User: A tryptophan on a strand, with loops and a helix nearby, marks this site on a DUF3788 family protein from Rhodospirillales.

The target sequence is: MALFSSADDKNESAAAPVDPAWVRSAKGHFNRLIYLEPDEIGLSGQGGVYVIWHKGVRPQWLYAGSTGDLGRTLVQALDNEDIYSYEPRGGLWCTWSFIRPEYRDGAVLYLRRLLKTVIPPHPGDEIDENKVQPVPVLPPG

The starting nanobody is: EVQLVESGGGVVQPGGSLRLSCVASRISVSTLNIAWYRQTPGNQRDWLATIESGGYTNYADSVKGRFTVSRDNAKNTVYLQMNSLRPEDTALYYCRDLSSGYWGQGTLVTVSS

The predicted pose of the binder on its target:
Amino acid sequence: MALFSSADDKNESAAAPVDPAWVRSAKGHFNRLIYLEPDEIGLSGQGGVYVIWHKGVRPQWLYAGSTGDLGRTLVQALDNEDIYSYEPRGGLWCTWSFIRPEYRDGAVLYLRRLLKTVIPPHPGDEIDENKVQPVPVLPPG
Amino acid sequence: EVQLVESGGGVVQPGGSLRLSCVASRISVSTLNIAWYRQTPGNQRDWLATIESGGYTNYADSVKGRFTVSRDNAKNTVYLQMNSLRPEDTALYYCRDLSSGYWGQGTLVTVSS
């Protein structure tokens, strides 16, 4: 499965989930959502798949989605009360992968099922499970 | 919520075998998606194998054919059977509940002659 390049297209015979290379900071940590500066890290106008979670005593995966503009989408997530309400519970964290558009829905579907993300899809972000095949990817971490 | 405790690590010679245990508490292991990872100093944790709540298993290419993940619901335990061990398998081994993201504390495996 060639998440990043069609020239390396491999069939699914290996059955292993693909590592989407979830982005970390230079120190190897995931990013705090509230301190994200998309222009400084080259995110504006870049599409992909993203994951938001909170830490604390009872950490939870909050949301997995795809977008044509990761920078705008992640900053706007702070304006979503369903997401922002978790910031006091241990802080909001995020990561992303520059997965190609044709694989994004499948990866998001797989992640929502595997991680049991607690916030339902936003309006317009639903995935038709009858038309979309899951794309196995490793979770963040 | 869930708590995971790894055990079974130790020192073994190349070519040997070892079985790691991941004992879950507070939640039935039959409902969990559990994965095994390993970590060497200065590196990220590498995924090795997953057993999903429905019983489906999957393996990294580096361990396929040598490692087997399994589950015993009566003991609330997931196992990693490691065969044909090599010095490069030396690492700290973790189990992880993928839905909560919770990690166990790890168990050390050393493969040396």

How do they meet?

Advisor: All structures and binding effects here are computed, with none measured. Numbering runs sequentially along each chain, without an antibody scheme.

In the binder's CDR3 loop, the backbones of Leu98 and Ser99 hydrogen-bond to that tryptophan, target Trp61, and the two residues rest on target Leu114 and Lys116, respectively. The binder's framework also takes part, reaching target Pro17, Arg24, Arg58 and Leu138.

User: What does Thr57Gln/Ser100Thr do to the binder?

Advisor: It gives a predicted gain and becomes the reference, the best design so far, on which further mutations are made. In CDR2, Gln57 grazes target Ser13, where threonine has no stable contact. Thr100, like serine, only brushes target Pro59 and Trp61. These contacts explain little, and neither mutation can take the credit alone.

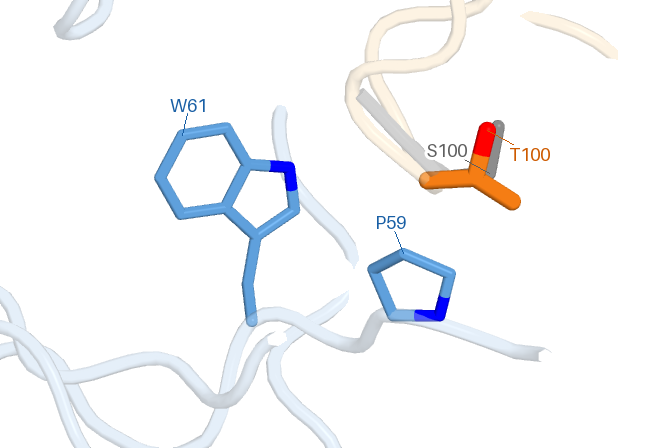
Ser100Thr beside target Pro59 and Trp61, with the old side chain gray, the new one orange and target residues blue. Here and below, any dashes link polar atoms that lie close in one sampled model; the text follows the consensus of the predictions, so the two can differ.

User: What about Gly101Pro?

Advisor: The modelled interface improves greatly, and this variant becomes the reference. Glycine at this CDR3 position hardly reaches target Trp61, whereas proline nestles against target Trp53, Pro59, Gln60 and Trp61. Binder Trp103 also gains contact with target Gly141. Proline's compact ring probably suits the aromatic surfaces, and it may stiffen the loop as well.

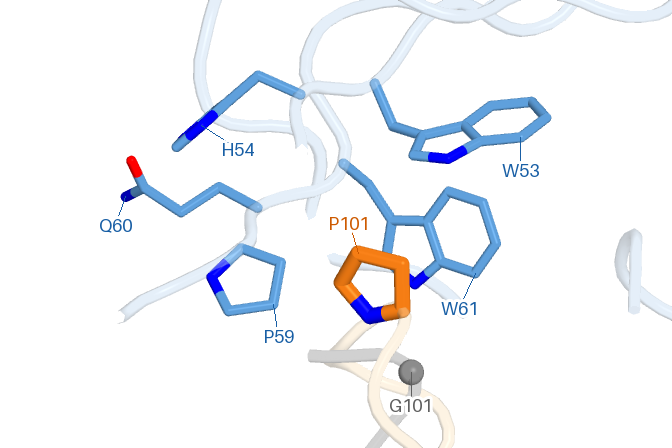
Gly101Pro among target Trp53, Pro59, Gln60 and Trp61.

User: And Tyr56Asn, in CDR2?

Advisor: The modelled interaction gets stronger, so Asn56 joins the reference. Neither tyrosine nor asparagine keeps a hold on the target, which leaves the gain unexplained by contacts.

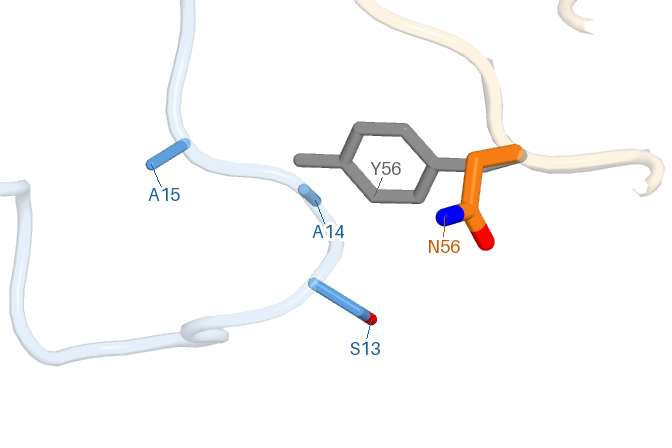
Tyr56Asn with target Ser13, Ala14 and Ala15.

User: How does Leu98Ala/Pro101Ile fare?

Advisor: It brings a large predicted loss, and the reference stays. The variant cannot be placed reliably on the target, so its contacts are unknown. Alanine may give up leucine's packing against target Leu114, and isoleucine may fit the tryptophans poorly, but this pair cannot separate those effects.

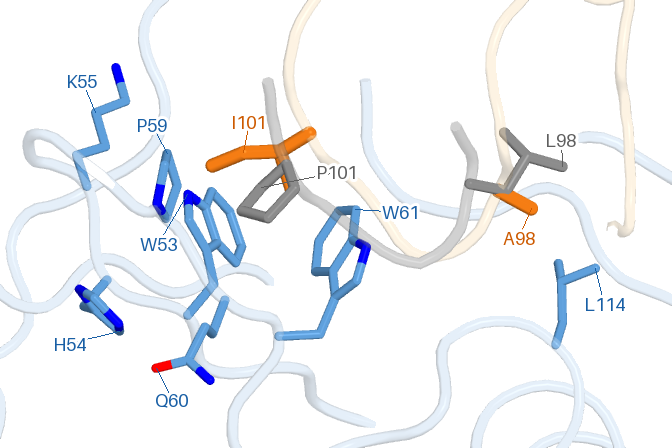
Leu98Ala/Pro101Ile with target Trp53, Pro59, Trp61 and Leu114.

User: What happens with Asn56Leu/Pro101Trp?

Advisor: The modelled interface deteriorates sharply, and neither mutation is kept. Binder position 56 still has no lasting contact. Trp101 spreads further than proline, reaching target Phe30, Lys55, Pro140 and Gly141, but leaves Gln60, while binder Gln44 loses its hydrogen bond to target Arg24. The bulky ring may shift the binder, so wider contact need not mean a better fit.

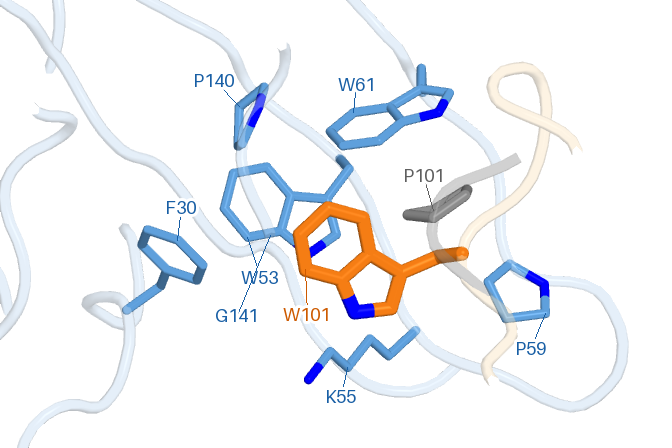
Pro101Trp among target Phe30, Trp53, Trp61 and Pro140.

User: And Leu98Ile?

Advisor: The modelled interaction gets weaker, so Leu98 stays. Isoleucine preserves the backbone hydrogen bond to target Trp61 and the packing against Leu114, and adds target Pro139. However, binder Asn33 loses its own packing against Leu114. Branching closer to the backbone may disturb how these neighbors fit together.

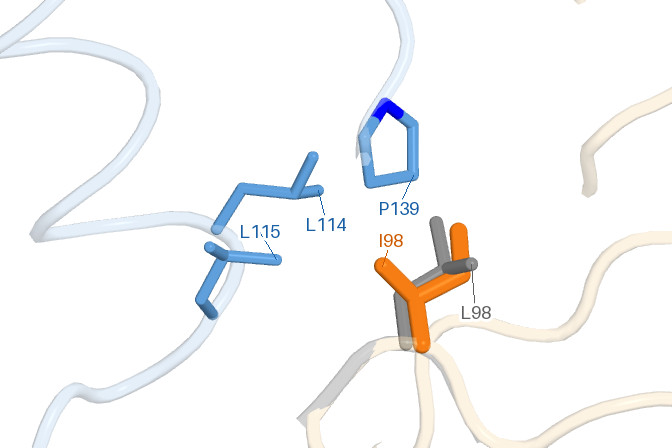
Leu98Ile beside target Leu114, Leu115 and Pro139.

User: What does Ser99Val/Pro101Phe give?

Advisor: A large predicted loss, which leaves the reference in place. Valine meets target Lys116 as serine does, and phenylalanine retains proline's partners. Elsewhere, binder Asn33 gains a hydrogen bond to the backbone of target Leu114, but binder Gln44 loses its bond to target Arg24 and binder Trp103 leaves target Gly141. The larger side chains may change how the framework sits.

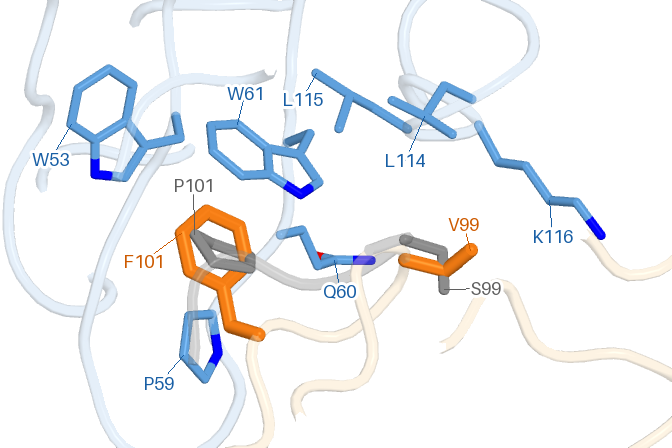
Ser99Val/Pro101Phe with target Trp53, Trp61 and Lys116.

User: How about Ser99Ile?

Advisor: The modelled interaction becomes much weaker, and the mutation is dropped. Serine lies against target Lys116, while the variant has no dependable bound arrangement. Crowding by the branched side chain is plausible, but only a guess.

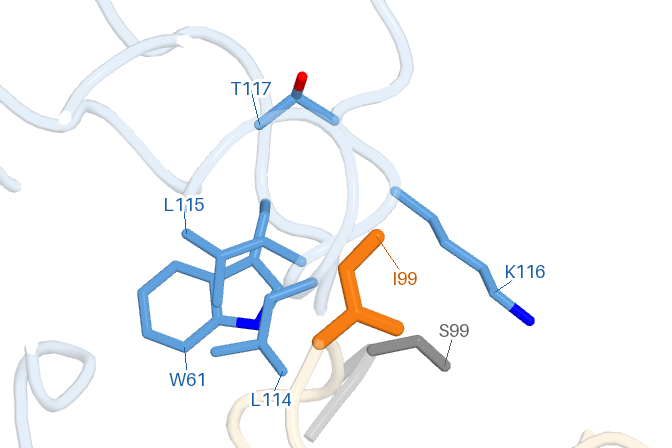
Ser99Ile laid onto the reference's pose, near target Trp61, Leu114 and Lys116.

User: And Gln57Ser/Ser99Met?

Advisor: The modelled interface deteriorates greatly, so neither is carried forward. Gln57 has no steady partner in the current reference, and serine finds none. Met99 still meets target Lys116, and binder Asn33 gains a hydrogen bond to the backbone of target Leu114. The contacts do not account for the loss, though methionine's size may matter.

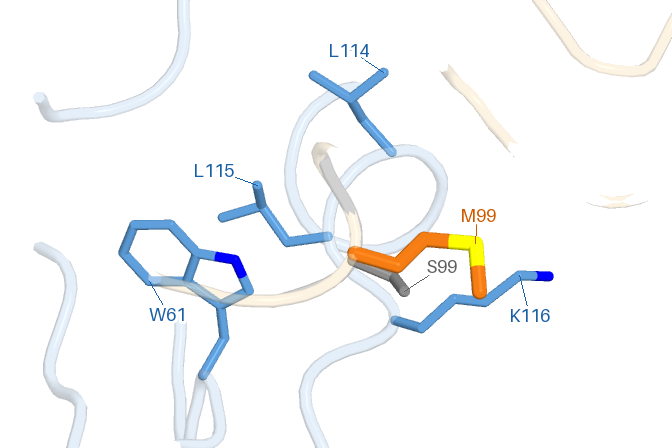
Ser99Met beside target Trp61, Leu114 and Lys116.

User: What comes of Gln57Phe?

Advisor: Predicted binding is essentially unchanged, and Gln57 stays. Unlike glutamine, Phe57 lies against target Asn11 and Glu12 and forms backbone hydrogen bonds with target Asn11 and Ser13. Binder Lys64 also gains a salt bridge to target Glu12. This stretch near the target's N-terminus may be too mobile for such contacts to pay off.

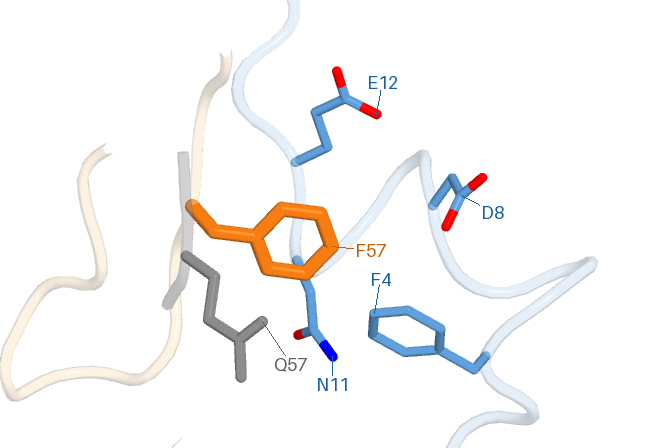
Gln57Phe with target Phe4, Asp8, Asn11 and Glu12.

User: And Asn56Ile?

Advisor: The modelled interaction holds about level, and the reference keeps Asn56. Neither side chain engages the target steadily, which is consistent with a polar and a nonpolar residue faring alike.

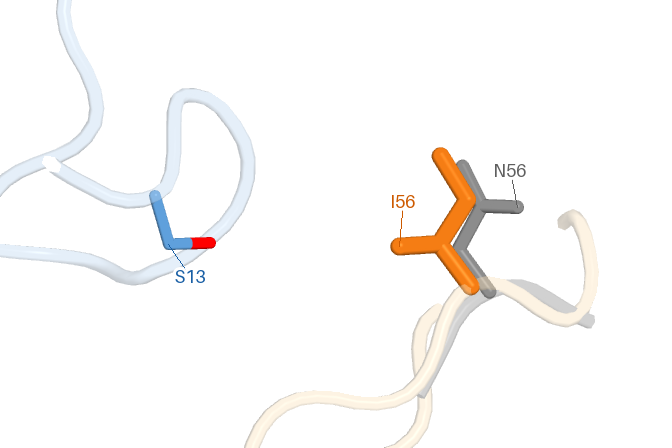
Asn56Ile near target Ser13.

User: What does Ser99Gln do?

Advisor: It produces a predicted loss and is set aside. Glutamine rests against target Lys116 just as serine does, so the contacts offer no clear cause. Since glutamine is also polar, serine's advantage probably involves its small size.

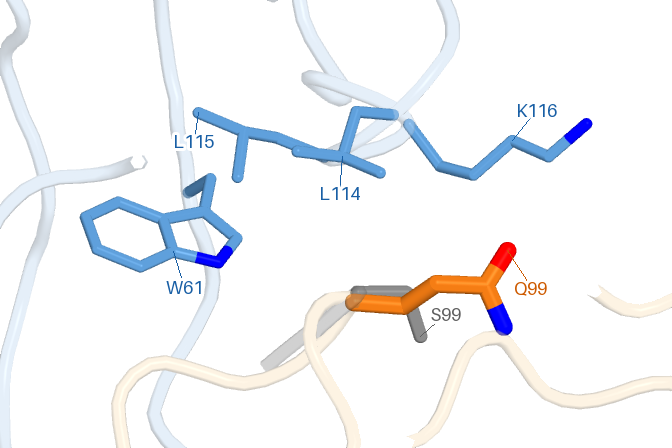
Ser99Gln beside target Trp61, Leu115 and Lys116.

User: How does Leu98Glu compare?

Advisor: The predicted loss is large, and Leu98 remains. No trustworthy pose emerges for the variant. Leucine lies against target Leu114, and putting a charged carboxylate on that nonpolar patch would probably cost hydration with little in return.

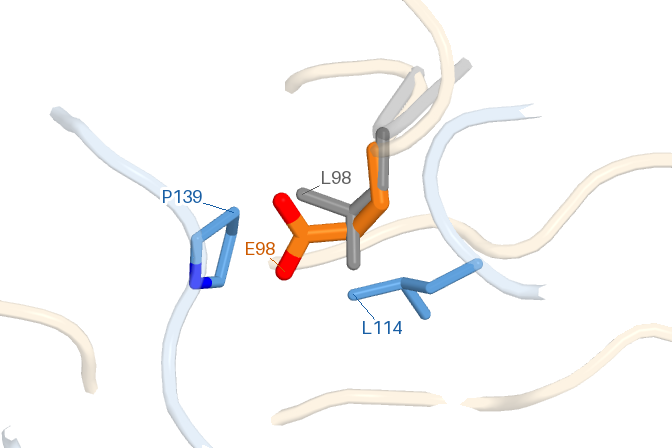
Leu98Glu laid onto the reference's pose, near target Leu114 and Pro139.

User: What about Pro101Phe alone?

Advisor: The modelled interaction gets far weaker, so proline stays. Phenylalanine keeps target Trp53, Pro59 and Trp61 but loses Gln60. Binder Gln44 and Trp103 stop packing against target Arg24 and Gly141, respectively. New hydrogen bonds, from binder Asn33 to the target's Leu114 backbone and from binder Glu52 to target Tyr110, apparently do not compensate. This mutation is thus enough for a large loss without Ser99Val.

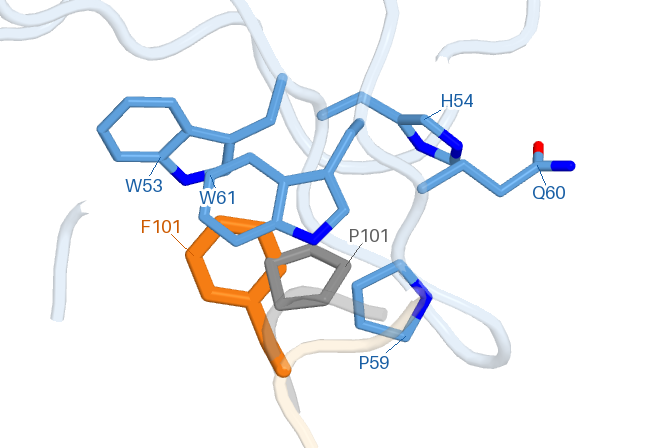
Pro101Phe among target Trp53, Pro59, Gln60 and Trp61.

User: And Gln57Ser alone?

Advisor: The modelled interface is about as good as before, and the reference stands. Neither residue makes a persistent target contact. This points to methionine as the likely cause of the loss with Gln57Ser/Ser99Met.

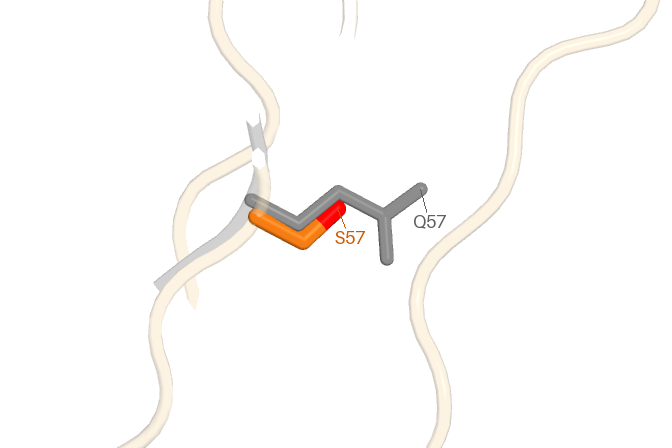
Gln57Ser, with no target residue close enough to be drawn.

User: What happens with Gln57Met/Pro101Phe?

Advisor: A large predicted loss follows, and the pair is discarded. Binder position 57 remains unengaged. Phe101 keeps all of proline's partners here, and the hydrogen bonds from binder Asn33 and Glu52 reappear, but the framework again loses its contacts with target Arg24 and Gly141. Given its effect alone, phenylalanine is probably responsible.

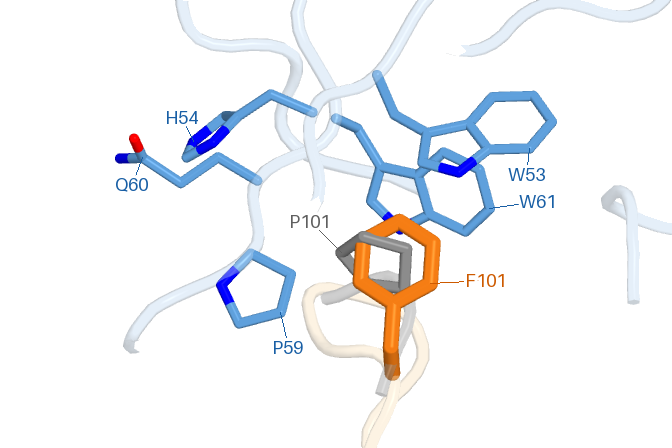
Pro101Phe with target Trp53, His54, Pro59 and Trp61.

User: And Pro101Ile alone?

Advisor: The modelled interface deteriorates severely, and Pro101 is retained. Isoleucine touches target Trp53 and Trp61 but gives up Pro59 and Gln60. Binder Asn33 gains its bond to the target's Leu114 backbone, while binder Gln44 parts from target Arg24. Nonpolar character alone seems unable to replace proline's shape.

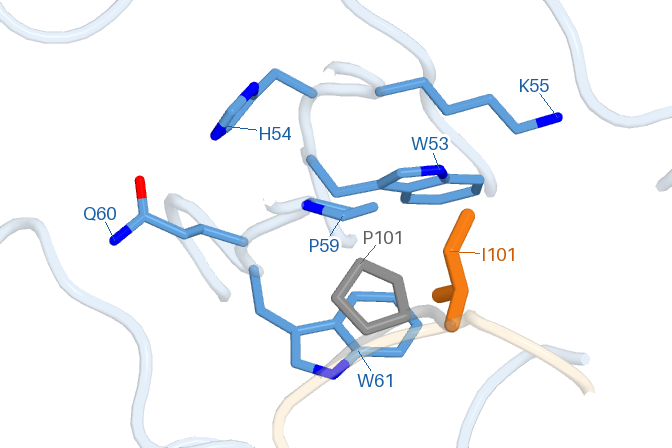
Pro101Ile among target Trp53, Pro59, Gln60 and Trp61.

User: Which design comes out best overall?

Advisor: The one carrying Tyr56Asn/Thr57Gln/Ser100Thr/Gly101Pro, which has a confidently modelled interface and a large predicted gain over the start.

Its sequence is: EVQLVESGGGVVQPGGSLRLSCVASRISVSTLNIAWYRQTPGNQRDWLATIESGGNQNYADSVKGRFTVSRDNAKNTVYLQMNSLRPEDTALYYCRDLSTPYWGQGTLVTVSS

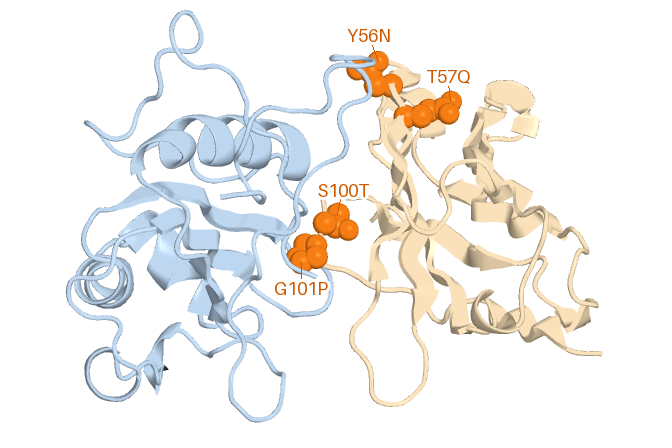
The whole final complex, with the target pale blue, the binder pale orange and side chains that differ from the start as orange spheres.

User: What does this target want from a binder?

Advisor: The predictions favor a closely fitted CDR3: proline at 101 against target Trp53, Pro59, Gln60 and Trp61; leucine at 98 against target Leu114, with its backbone bonded to Trp61; and a small serine at 99 beside target Lys116.

Around that core, binder Glu1 pairs with target Arg58, binder Trp47 covers target Pro17 and Leu138, and binder Arg96 bonds to the backbone of target Pro140, though no variant tests these positions. The contact between binder Gln44 and target Arg24 looks worth preserving, as several large predicted losses come with its disruption. Binder positions 56 and 57 are more tolerant, although asparagine is favored over tyrosine at 56.

The predictions argue against aromatic or branched replacements at 101, isoleucine or a negative charge at 98, and larger side chains at 99. They favor preserving the fit of this core over simply adding contacts.